Researcher: The target is a NifU family protein from an archaeon, and the chain shown may be one domain of a longer protein. Proteins of this family are linked to iron-sulfur cluster assembly. The binder is a nanobody, and both chains are numbered sequentially from their first residue.

Target sequence: MAEVDREKILASVGPVQAVLDAHDGEVNIVSTEDGIISISLEGGCTGCSATPMTAMQIYYSLMKLEDVQDVVFLNGELPEYMRAFIDDKLNLEDED

Starting binder: QVQLVETGGGSVQAGDSLTLSCAASERIFDINSVGWYRQVPGKEREPVAALNLRKGRRNYADSVEGRFTISRDNAKNTMYLRMSSLKPEDTAVYYCAAIIRISVSYLERYWGQGTQVTVSS

Backbone model:
Amino acid sequence: MAEVDREKILASVGPVQAVLDAHDGEVNIVSTEDGIISISLEGGCTGCSATPMTAMQIYYSLMKLEDVQDVVFLNGELPEYMRAFIDDKLNLEDED
Amino acid sequence: QVQLVETGGGSVQAGDSLTLSCAASERIFDINSVGWYRQVPGKEREPVAALNLRKGRRNYADSVEGRFTISRDNAKNTMYLRMSSLKPEDTAVYYCAAIIRISVSYLERYWGQGTQVTVSS
Repeated sequence: MAEVDREKILASVGPVQAVLDAHDGEVNIVSTEDGIISISLEGGCTGCSATPMTAMQIYYSLMKLEDVQDVVFLNGELPEYMRAFIDDKLNLEDED
Repeated sequence: QVQLVETGGGSVQAGDSLTLSCAASERIFDINSVGWYRQVPGKEREPVAALNLRKGRRNYADSVEGRFTISRDNAKNTMYLRMSSLKPEDTAVYYCAAIIRISVSYLERYWGQGTQVTVSS
């Protein structure tokens, strides 16, 4: 479980960054240890109604990457029902 | 309290095979992934192999690709590392690990106590 390149992660979330820029928001990559990408959405209106959609888009994009084992949002930005929806779209197995 | 216990370590000659086992003391739920790490004295612990249970995907360090295979026995709550074509540079203490989801925002890693593998030329 090697670390994932931060530049690769940032490139994969590029479309989301335009939305965050409009709200003075930022995708903060807190950790990539063991291929688990820990993310905090920070700045401006990141705690508003757009935040779950942003987290969902990031989750979808990053979970498609071969080197990424999982993605977690440290402030609860991605609700469980959205995670489950994306997991189904990606054909991921349920955790034991 | 979940405990991971490695077995199967020992001394072998270069070119030999060895299989490590990692058993949990009780059923582990919400497992995201399992893996093997190794550590040589004076160096940091390095990843060797990982199995992501959600993606069904295996990943290996470049140095062991093609020689090592990680696997899991779902029925026995046990995972394995089959090591073939062993080299002296594979000498290390091998640790198993499990990454368990505690919540949607938090994963935690659990470690075994380690088993020594020594490969003589």

What does the binding site look like?

Modeller: It is strongly acidic. The target offers D70, E80 and D87, the loop residues D34 and E66, and a C-terminal tail with E93, E95 and D96. R83 is a positive charge among them, while M1, I36, M63 and V72 provide greasy surface.

In the starting design, the binder's R54 and R101 form salt bridges with acidic target residues. K55 reaches backbone groups at M63, L65 and V68, and L107 packs on I36 and V72. Every structure and every ranking discussed here is computed; nothing has been measured in a laboratory.

Researcher: Begin with CDR3. What does R101N do to the starting design?

Modeller: It underperforms in silico, so the starting design stays the working design. R101 forms salt bridges with the target's D70 and E95, despite sitting near the like-charged R83. N101 has no reliably placed contacts. A likely reason is charge: asparagine is neutral and cannot form those salt bridges.

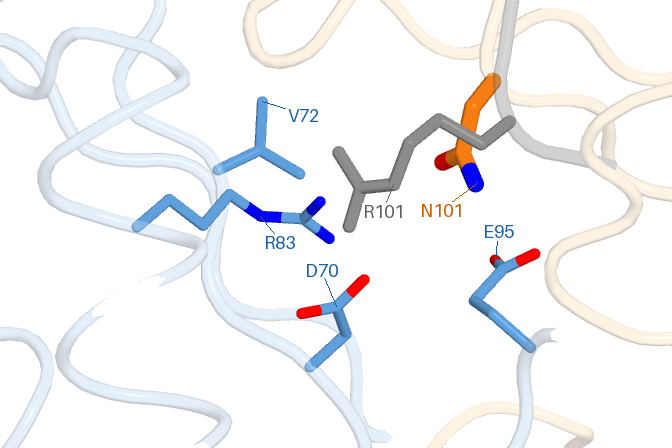
Close-up of R101N with the old side chain in gray, the new one in orange and target residues D70, V72, R83 and E95 in blue. Dashes in these pictures mark polar contacts in a single prediction; the text follows the consensus of the predictions, so the two can differ.

Researcher: Next is V104L, also in CDR3. What happens when valine becomes leucine?

Modeller: Predicted binding is stronger, and V104L enters the working design. Both side chains pack against the target's E80. Leucine is larger, which may let it cover more surface. Elsewhere, the binder's R54 gains a salt bridge with E95, although N32 no longer packs on D70.

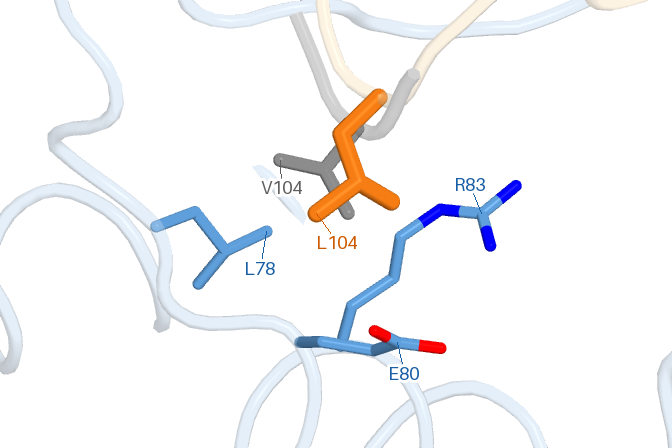
Close-up of V104L with target residues L78, E80 and R83.

Researcher: In CDR1, how does I31L fare against that new working design?

Modeller: The mutation is predicted to be harmful, so I31 stays. Its backbone bonds to the backbone of the target's D96, and L31 keeps no lasting contact with the target. The two side chains are equally greasy and similar in size, so the contacts leave the cause open.

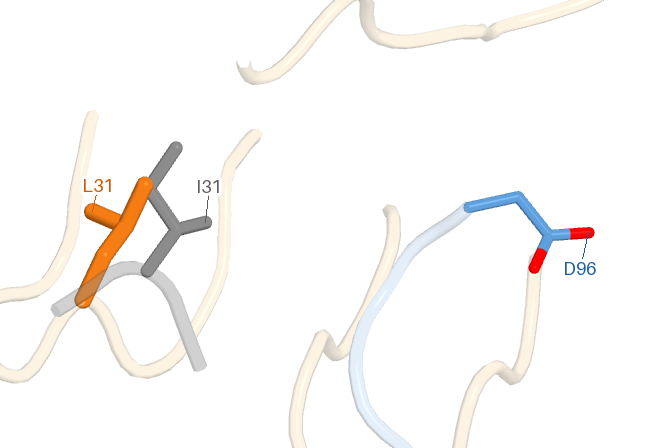
Close-up of I31L with target residue D96.

Researcher: Back in CDR3, what does S105P change?

Modeller: It underperforms by a wide margin in silico, and S105 is retained. The serine side chain hydrogen-bonds to the backbone of the target's F73, and the residue packs on L74. The model cannot place P105 dependably. Proline's side chain has no hydroxyl to make that hydrogen bond, which probably contributes to the loss.

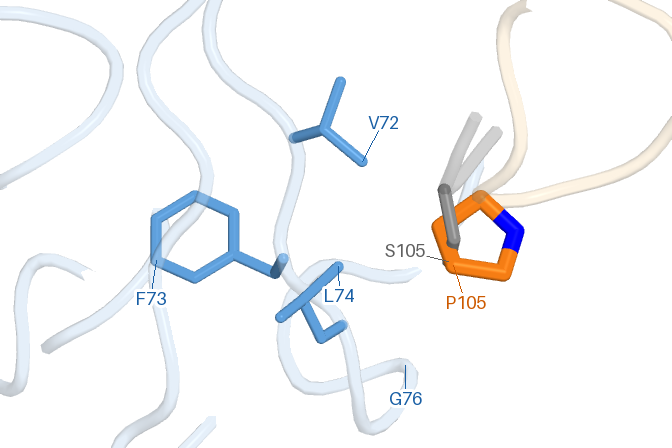
Close-up of S105P with target residues V72, F73, L74 and G76.

Researcher: R54 sits in CDR2. Can glutamine stand in for it, as R54Q?

Modeller: Predicted binding is much weaker, so the arginine remains. R54 forms salt bridges with the target's D70, D87 and E95, and hydrogen-bonds to Y59 and to the backbone of E93. No contacts can be assigned to Q54 with confidence. Glutamine is polar but uncharged, so losing the positive charge is the likely problem.

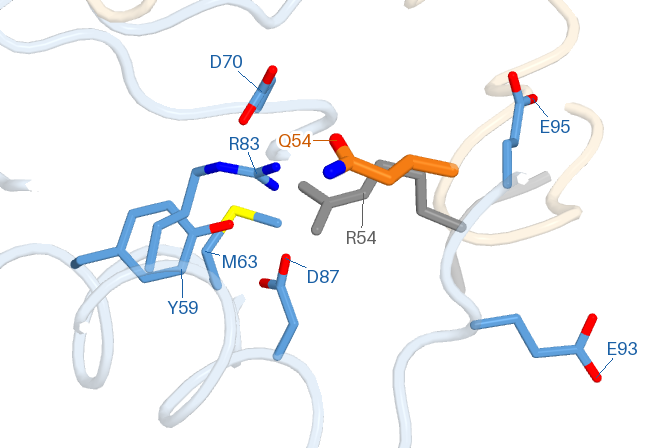
Close-up of R54Q with target residues Y59, M63, D70, R83, D87, E93 and E95.

Researcher: What about R109K, near the end of CDR3, where the positive charge is kept?

Modeller: This one outperforms the working design in silico and is carried forward. R109 packs on the target's D34 and forms a salt bridge with it; K109 does the same. Keeping the charge fits the preserved contact, but the contacts do not explain why lysine ranks higher.

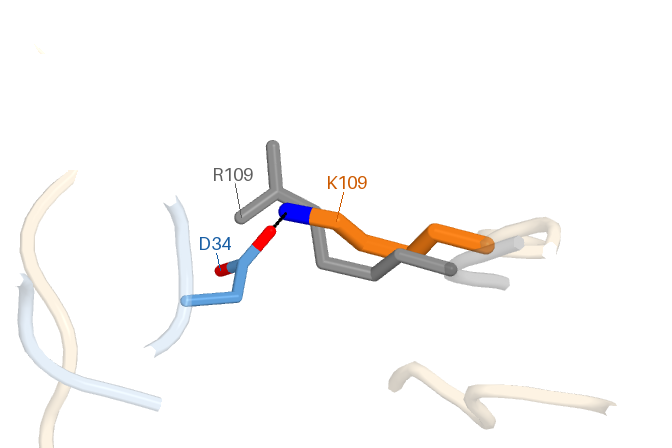
Close-up of R109K with target residue D34.

Researcher: Position 104 now holds leucine. What does the aromatic L104F do?

Modeller: It is predicted to be strongly harmful, and L104 stays. The leucine packs on the target's E80 and R83, whereas F104 makes only slight contact with V72, L78 and E80. Phenylalanine's bulky ring may simply fit poorly here. The binder's I31 also loses its backbone bond to D96.

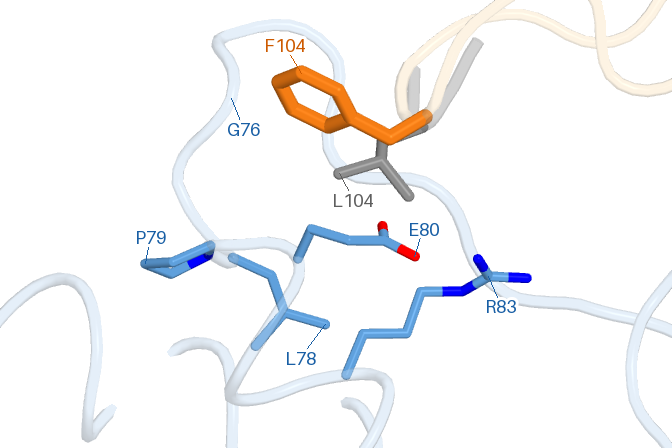
Close-up of L104F with target residues G76, L78, P79, E80 and R83.

Researcher: D30 is an acidic residue in CDR1, facing an acidic tail. What does D30Y do?

Modeller: The mutation is predicted to be harmless, with no real gain, so the working design keeps D30. That residue's backbone bonds to the backbone of the target's D96. Y30 lacks this bond and only grazes E95 and D96. The even result suggests that the lost bond matters little to the prediction.

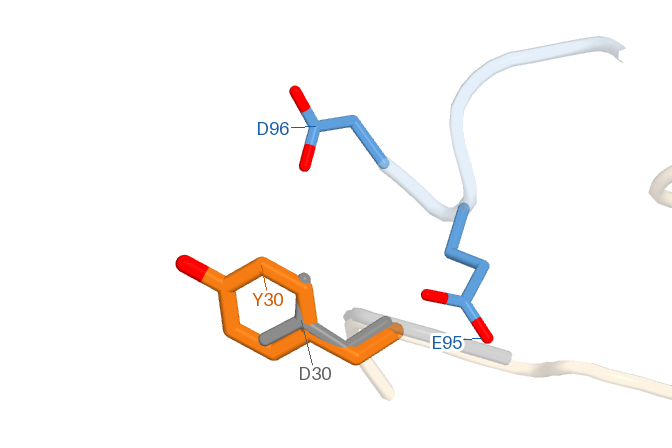
Close-up of D30Y with target residues E95 and D96.

Researcher: Position 101 comes up again, this time as R101Y. Can a large polar aromatic do the arginine's job?

Modeller: Not according to the model: predicted binding is far weaker, and R101 is kept. Y101 hydrogen-bonds to the target's D70 and R83, but the salt bridges with D70 and E95 are gone. Tyrosine is neutral at ordinary pH, so its hydrogen bonds may not make up for the missing charge. Backbone bonds from the binder's D30 and I31 to D96 disappear too.

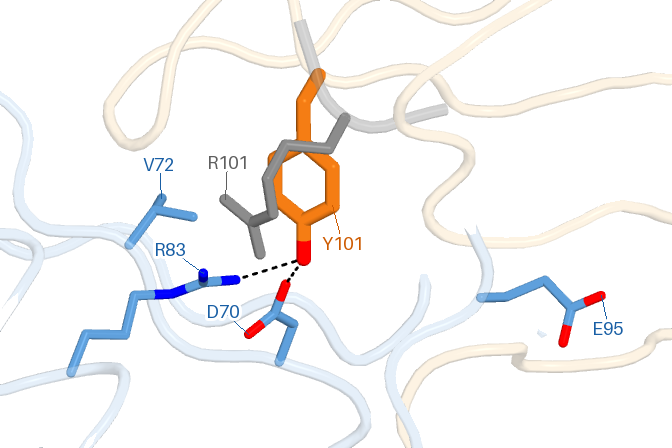
Close-up of R101Y with target residues D70, V72, R83 and E95.

Researcher: Now I31E, which puts a negative charge in CDR1. How does it rank?

Modeller: It falls far behind the working design in silico, so I31 survives this round too. The backbone bond to the target's D96 is lost, and E31 finds no stable partner. Adding a negative charge near an acidic tail is a plausible reason. The binder's N32 also loses its hydrogen bond to D70.

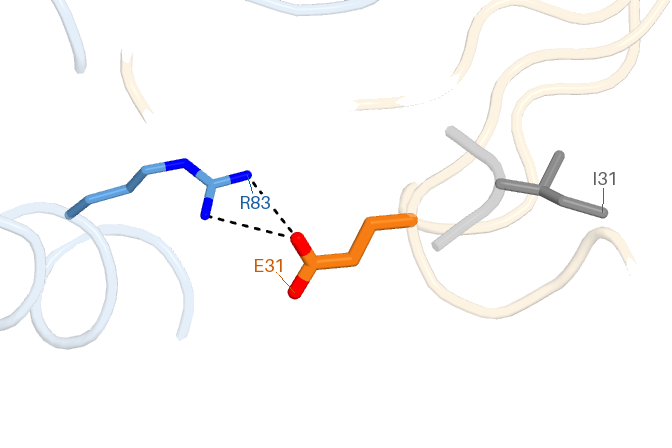
Close-up of I31E, with the old binder laid onto the new pose and target residue R83 drawn.

Researcher: F29 is in the same loop. What follows from F29P?

Modeller: Predicted binding is stronger, and P29 joins the working design. Neither residue does more than brush the target's D96, so direct contact does not explain the gain. Proline is more rigid and may suit the loop's shape, though that is only an inference. Elsewhere, the binder's N32 gains a hydrogen bond to E95, and R54 now packs on L92.

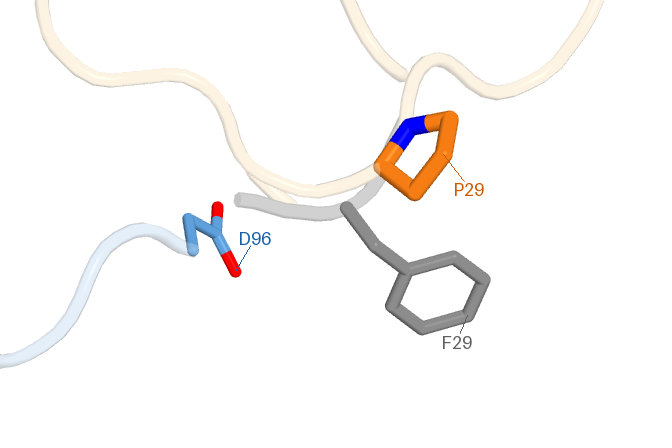
Close-up of F29P with target residue D96.

Researcher: With P29 in place, what does I31V do?

Modeller: It is predicted to be harmless, essentially level with the working design, which keeps isoleucine. V31 retains the backbone bond to the backbone of the target's D96. Valine, like isoleucine, is greasy and branches close to the backbone, and leucine does not branch there. That shared shape may be why valine is tolerated.

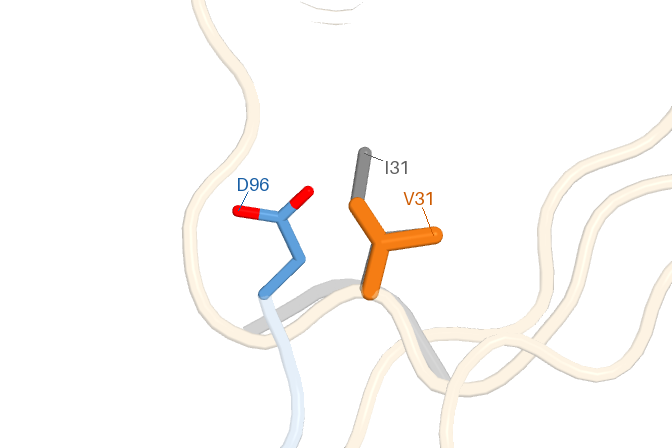
Close-up of I31V with target residue D96.

Researcher: In CDR2, N52F swaps a polar side chain for an aromatic one. Does that shift the ranking?

Modeller: Hardly at all: it performs about as well as the working design in silico, and N52 stays. The asparagine hydrogen-bonds to the target's Q69, both side chain and backbone. F52 instead packs on M1 and Q69. Greasy contact may offset the lost hydrogen bonds, since phenylalanine can pack well against methionine.

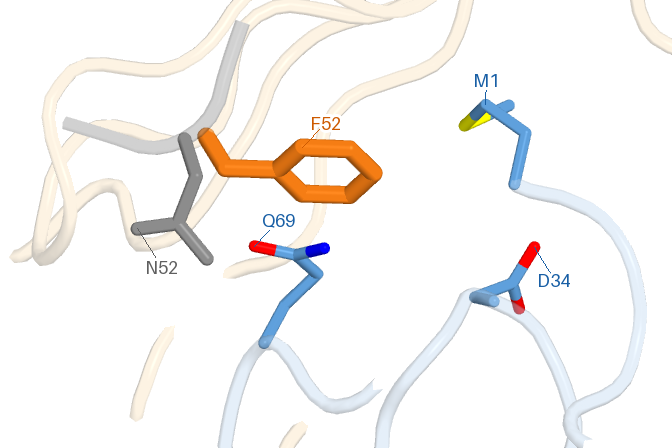
Close-up of N52F with target residues M1, D34 and Q69.

Researcher: D30 returns as D30G. What happens when its side chain is removed altogether?

Modeller: The prediction barely moves, so D30 is left in place. G30 only skims the target's E95 and D96. The backbone bonds from positions 30 and 31 to D96 vanish, as does the salt bridge between the binder's R72 and D96. Since the ranking holds, losing the position 31 bond is not enough by itself to explain why I31L ranked worse.

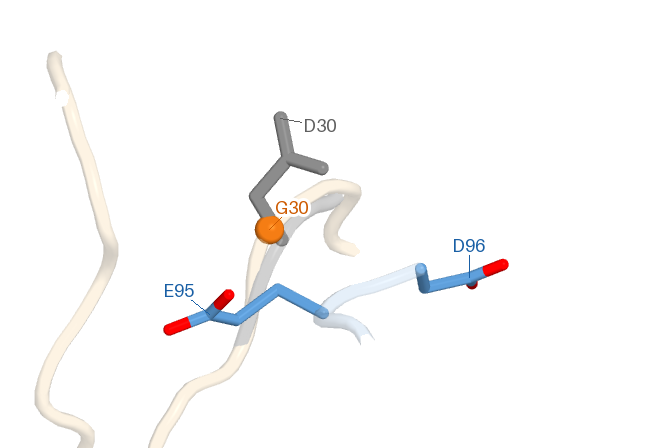
Close-up of D30G with target residues E95 and D96.

Researcher: G56 is another CDR2 position. Does G56R benefit from adding a positive charge?

Modeller: It is predicted to be harmless but no better, and the working design keeps glycine. G56 has no lasting contact with the target. R56 forms a salt bridge with E93 and hydrogen-bonds to the backbone of N91. These look favorable on paper, and the contacts do not show why they bring no gain.

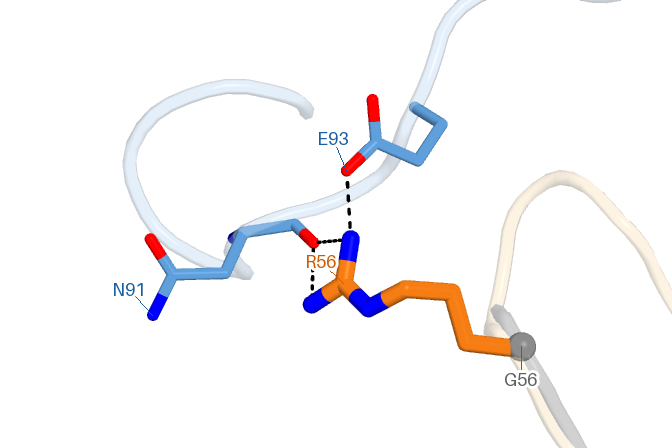
Close-up of G56R with target residues N91 and E93.

Researcher: Then R57T, close by, takes a positive charge away. What does that cost?

Modeller: Nothing noticeable: predicted binding is about the same, and R57 stays. The arginine forms a salt bridge with the target's E66 and hydrogen-bonds to its backbone, while T57 makes no lasting contact. The E66 contact therefore seems to add little in the model, even though the charges match.

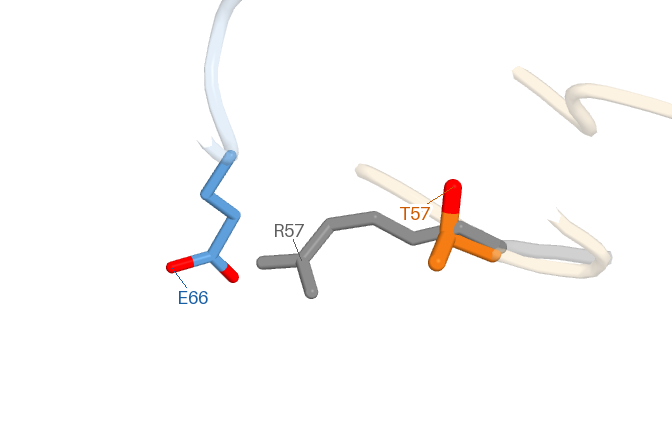
Close-up of R57T with target residue E66.

Researcher: At R54, what does the much smaller serine do, as R54S?

Modeller: It is predicted to be severely harmful, so R54 is retained. The arginine still bridges to the target's D70, D87 and E95, and it packs on L92 as well. S54 cannot be positioned with any certainty. Serine is short and uncharged, so it cannot replace those salt bridges, which agrees with the glutamine result.

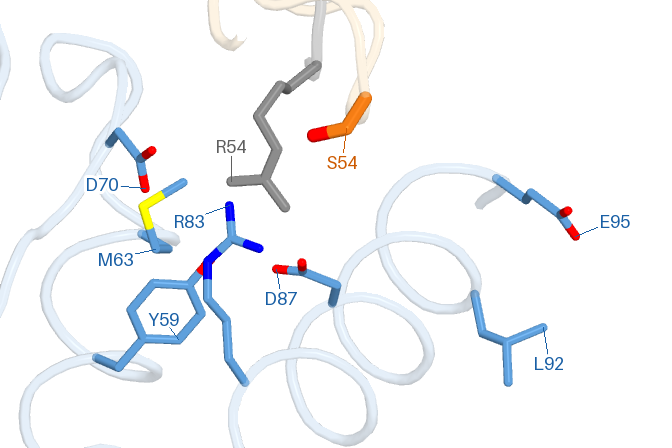
Close-up of R54S with target residues Y59, M63, D70, R83, D87, L92 and E95.

Researcher: And R101V, with a greasy side chain in that arginine's place?

Modeller: It underperforms badly in silico, and R101 remains. The arginine's salt bridges with the target's D70 and E95 have no counterpart in valine, whose own contacts are too uncertain to read. Asparagine, tyrosine and valine all lack the positive charge, and all rank below arginine.

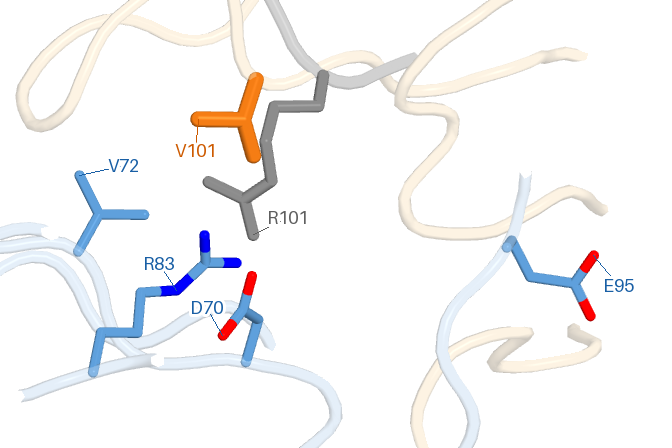
Close-up of R101V with target residues D70, V72, R83 and E95.

Researcher: Which design is the overall best?

Modeller: It is the working design carrying V104L, R109K and F29P. It far outperforms the starting design in silico, though its modelled interface earns only moderate confidence.

Final binder: QVQLVETGGGSVQAGDSLTLSCAASERIPDINSVGWYRQVPGKEREPVAALNLRKGRRNYADSVEGRFTISRDNAKNTMYLRMSSLKPEDTAVYYCAAIIRISLSYLEKYWGQGTQVTVSS

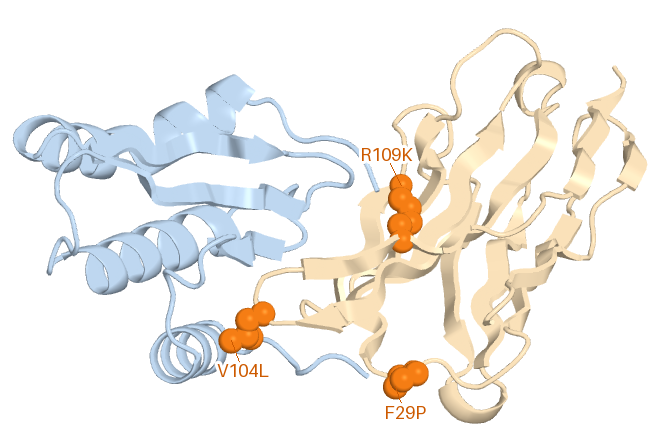
The whole final complex, with the target in pale blue, the binder in pale orange and the side chains that differ from the start as orange spheres.

Researcher: So what does this target want from a binder?

Modeller: The predictions favor positive charge aimed at its acidic patches. Arginine at 54 and at 101 matters most among the positions tried: every uncharged replacement ranks lower, even a tyrosine that makes hydrogen bonds. Position 109 also faces an acid, D34, and lysine is preferred there over arginine.

Charge is not a universal remedy, however. Adding arginine at 56 brings no gain, and removing it at 57 brings no loss.

Position 104 favors a mid-sized greasy side chain: leucine ranks above valine, and phenylalanine far below leucine. At 105, keep serine, which can reach the backbone of F73, and avoid proline.

In CDR1, proline is favored at 29 for reasons the contacts leave unclear. Position 31 accepts isoleucine or valine, but leucine and especially glutamate are best avoided. Positions 30 and 52 tolerate the changes tried, so they offer room for variation. K55 and L107 also make contacts in the model, but with no mutation tried at either, their importance remains open.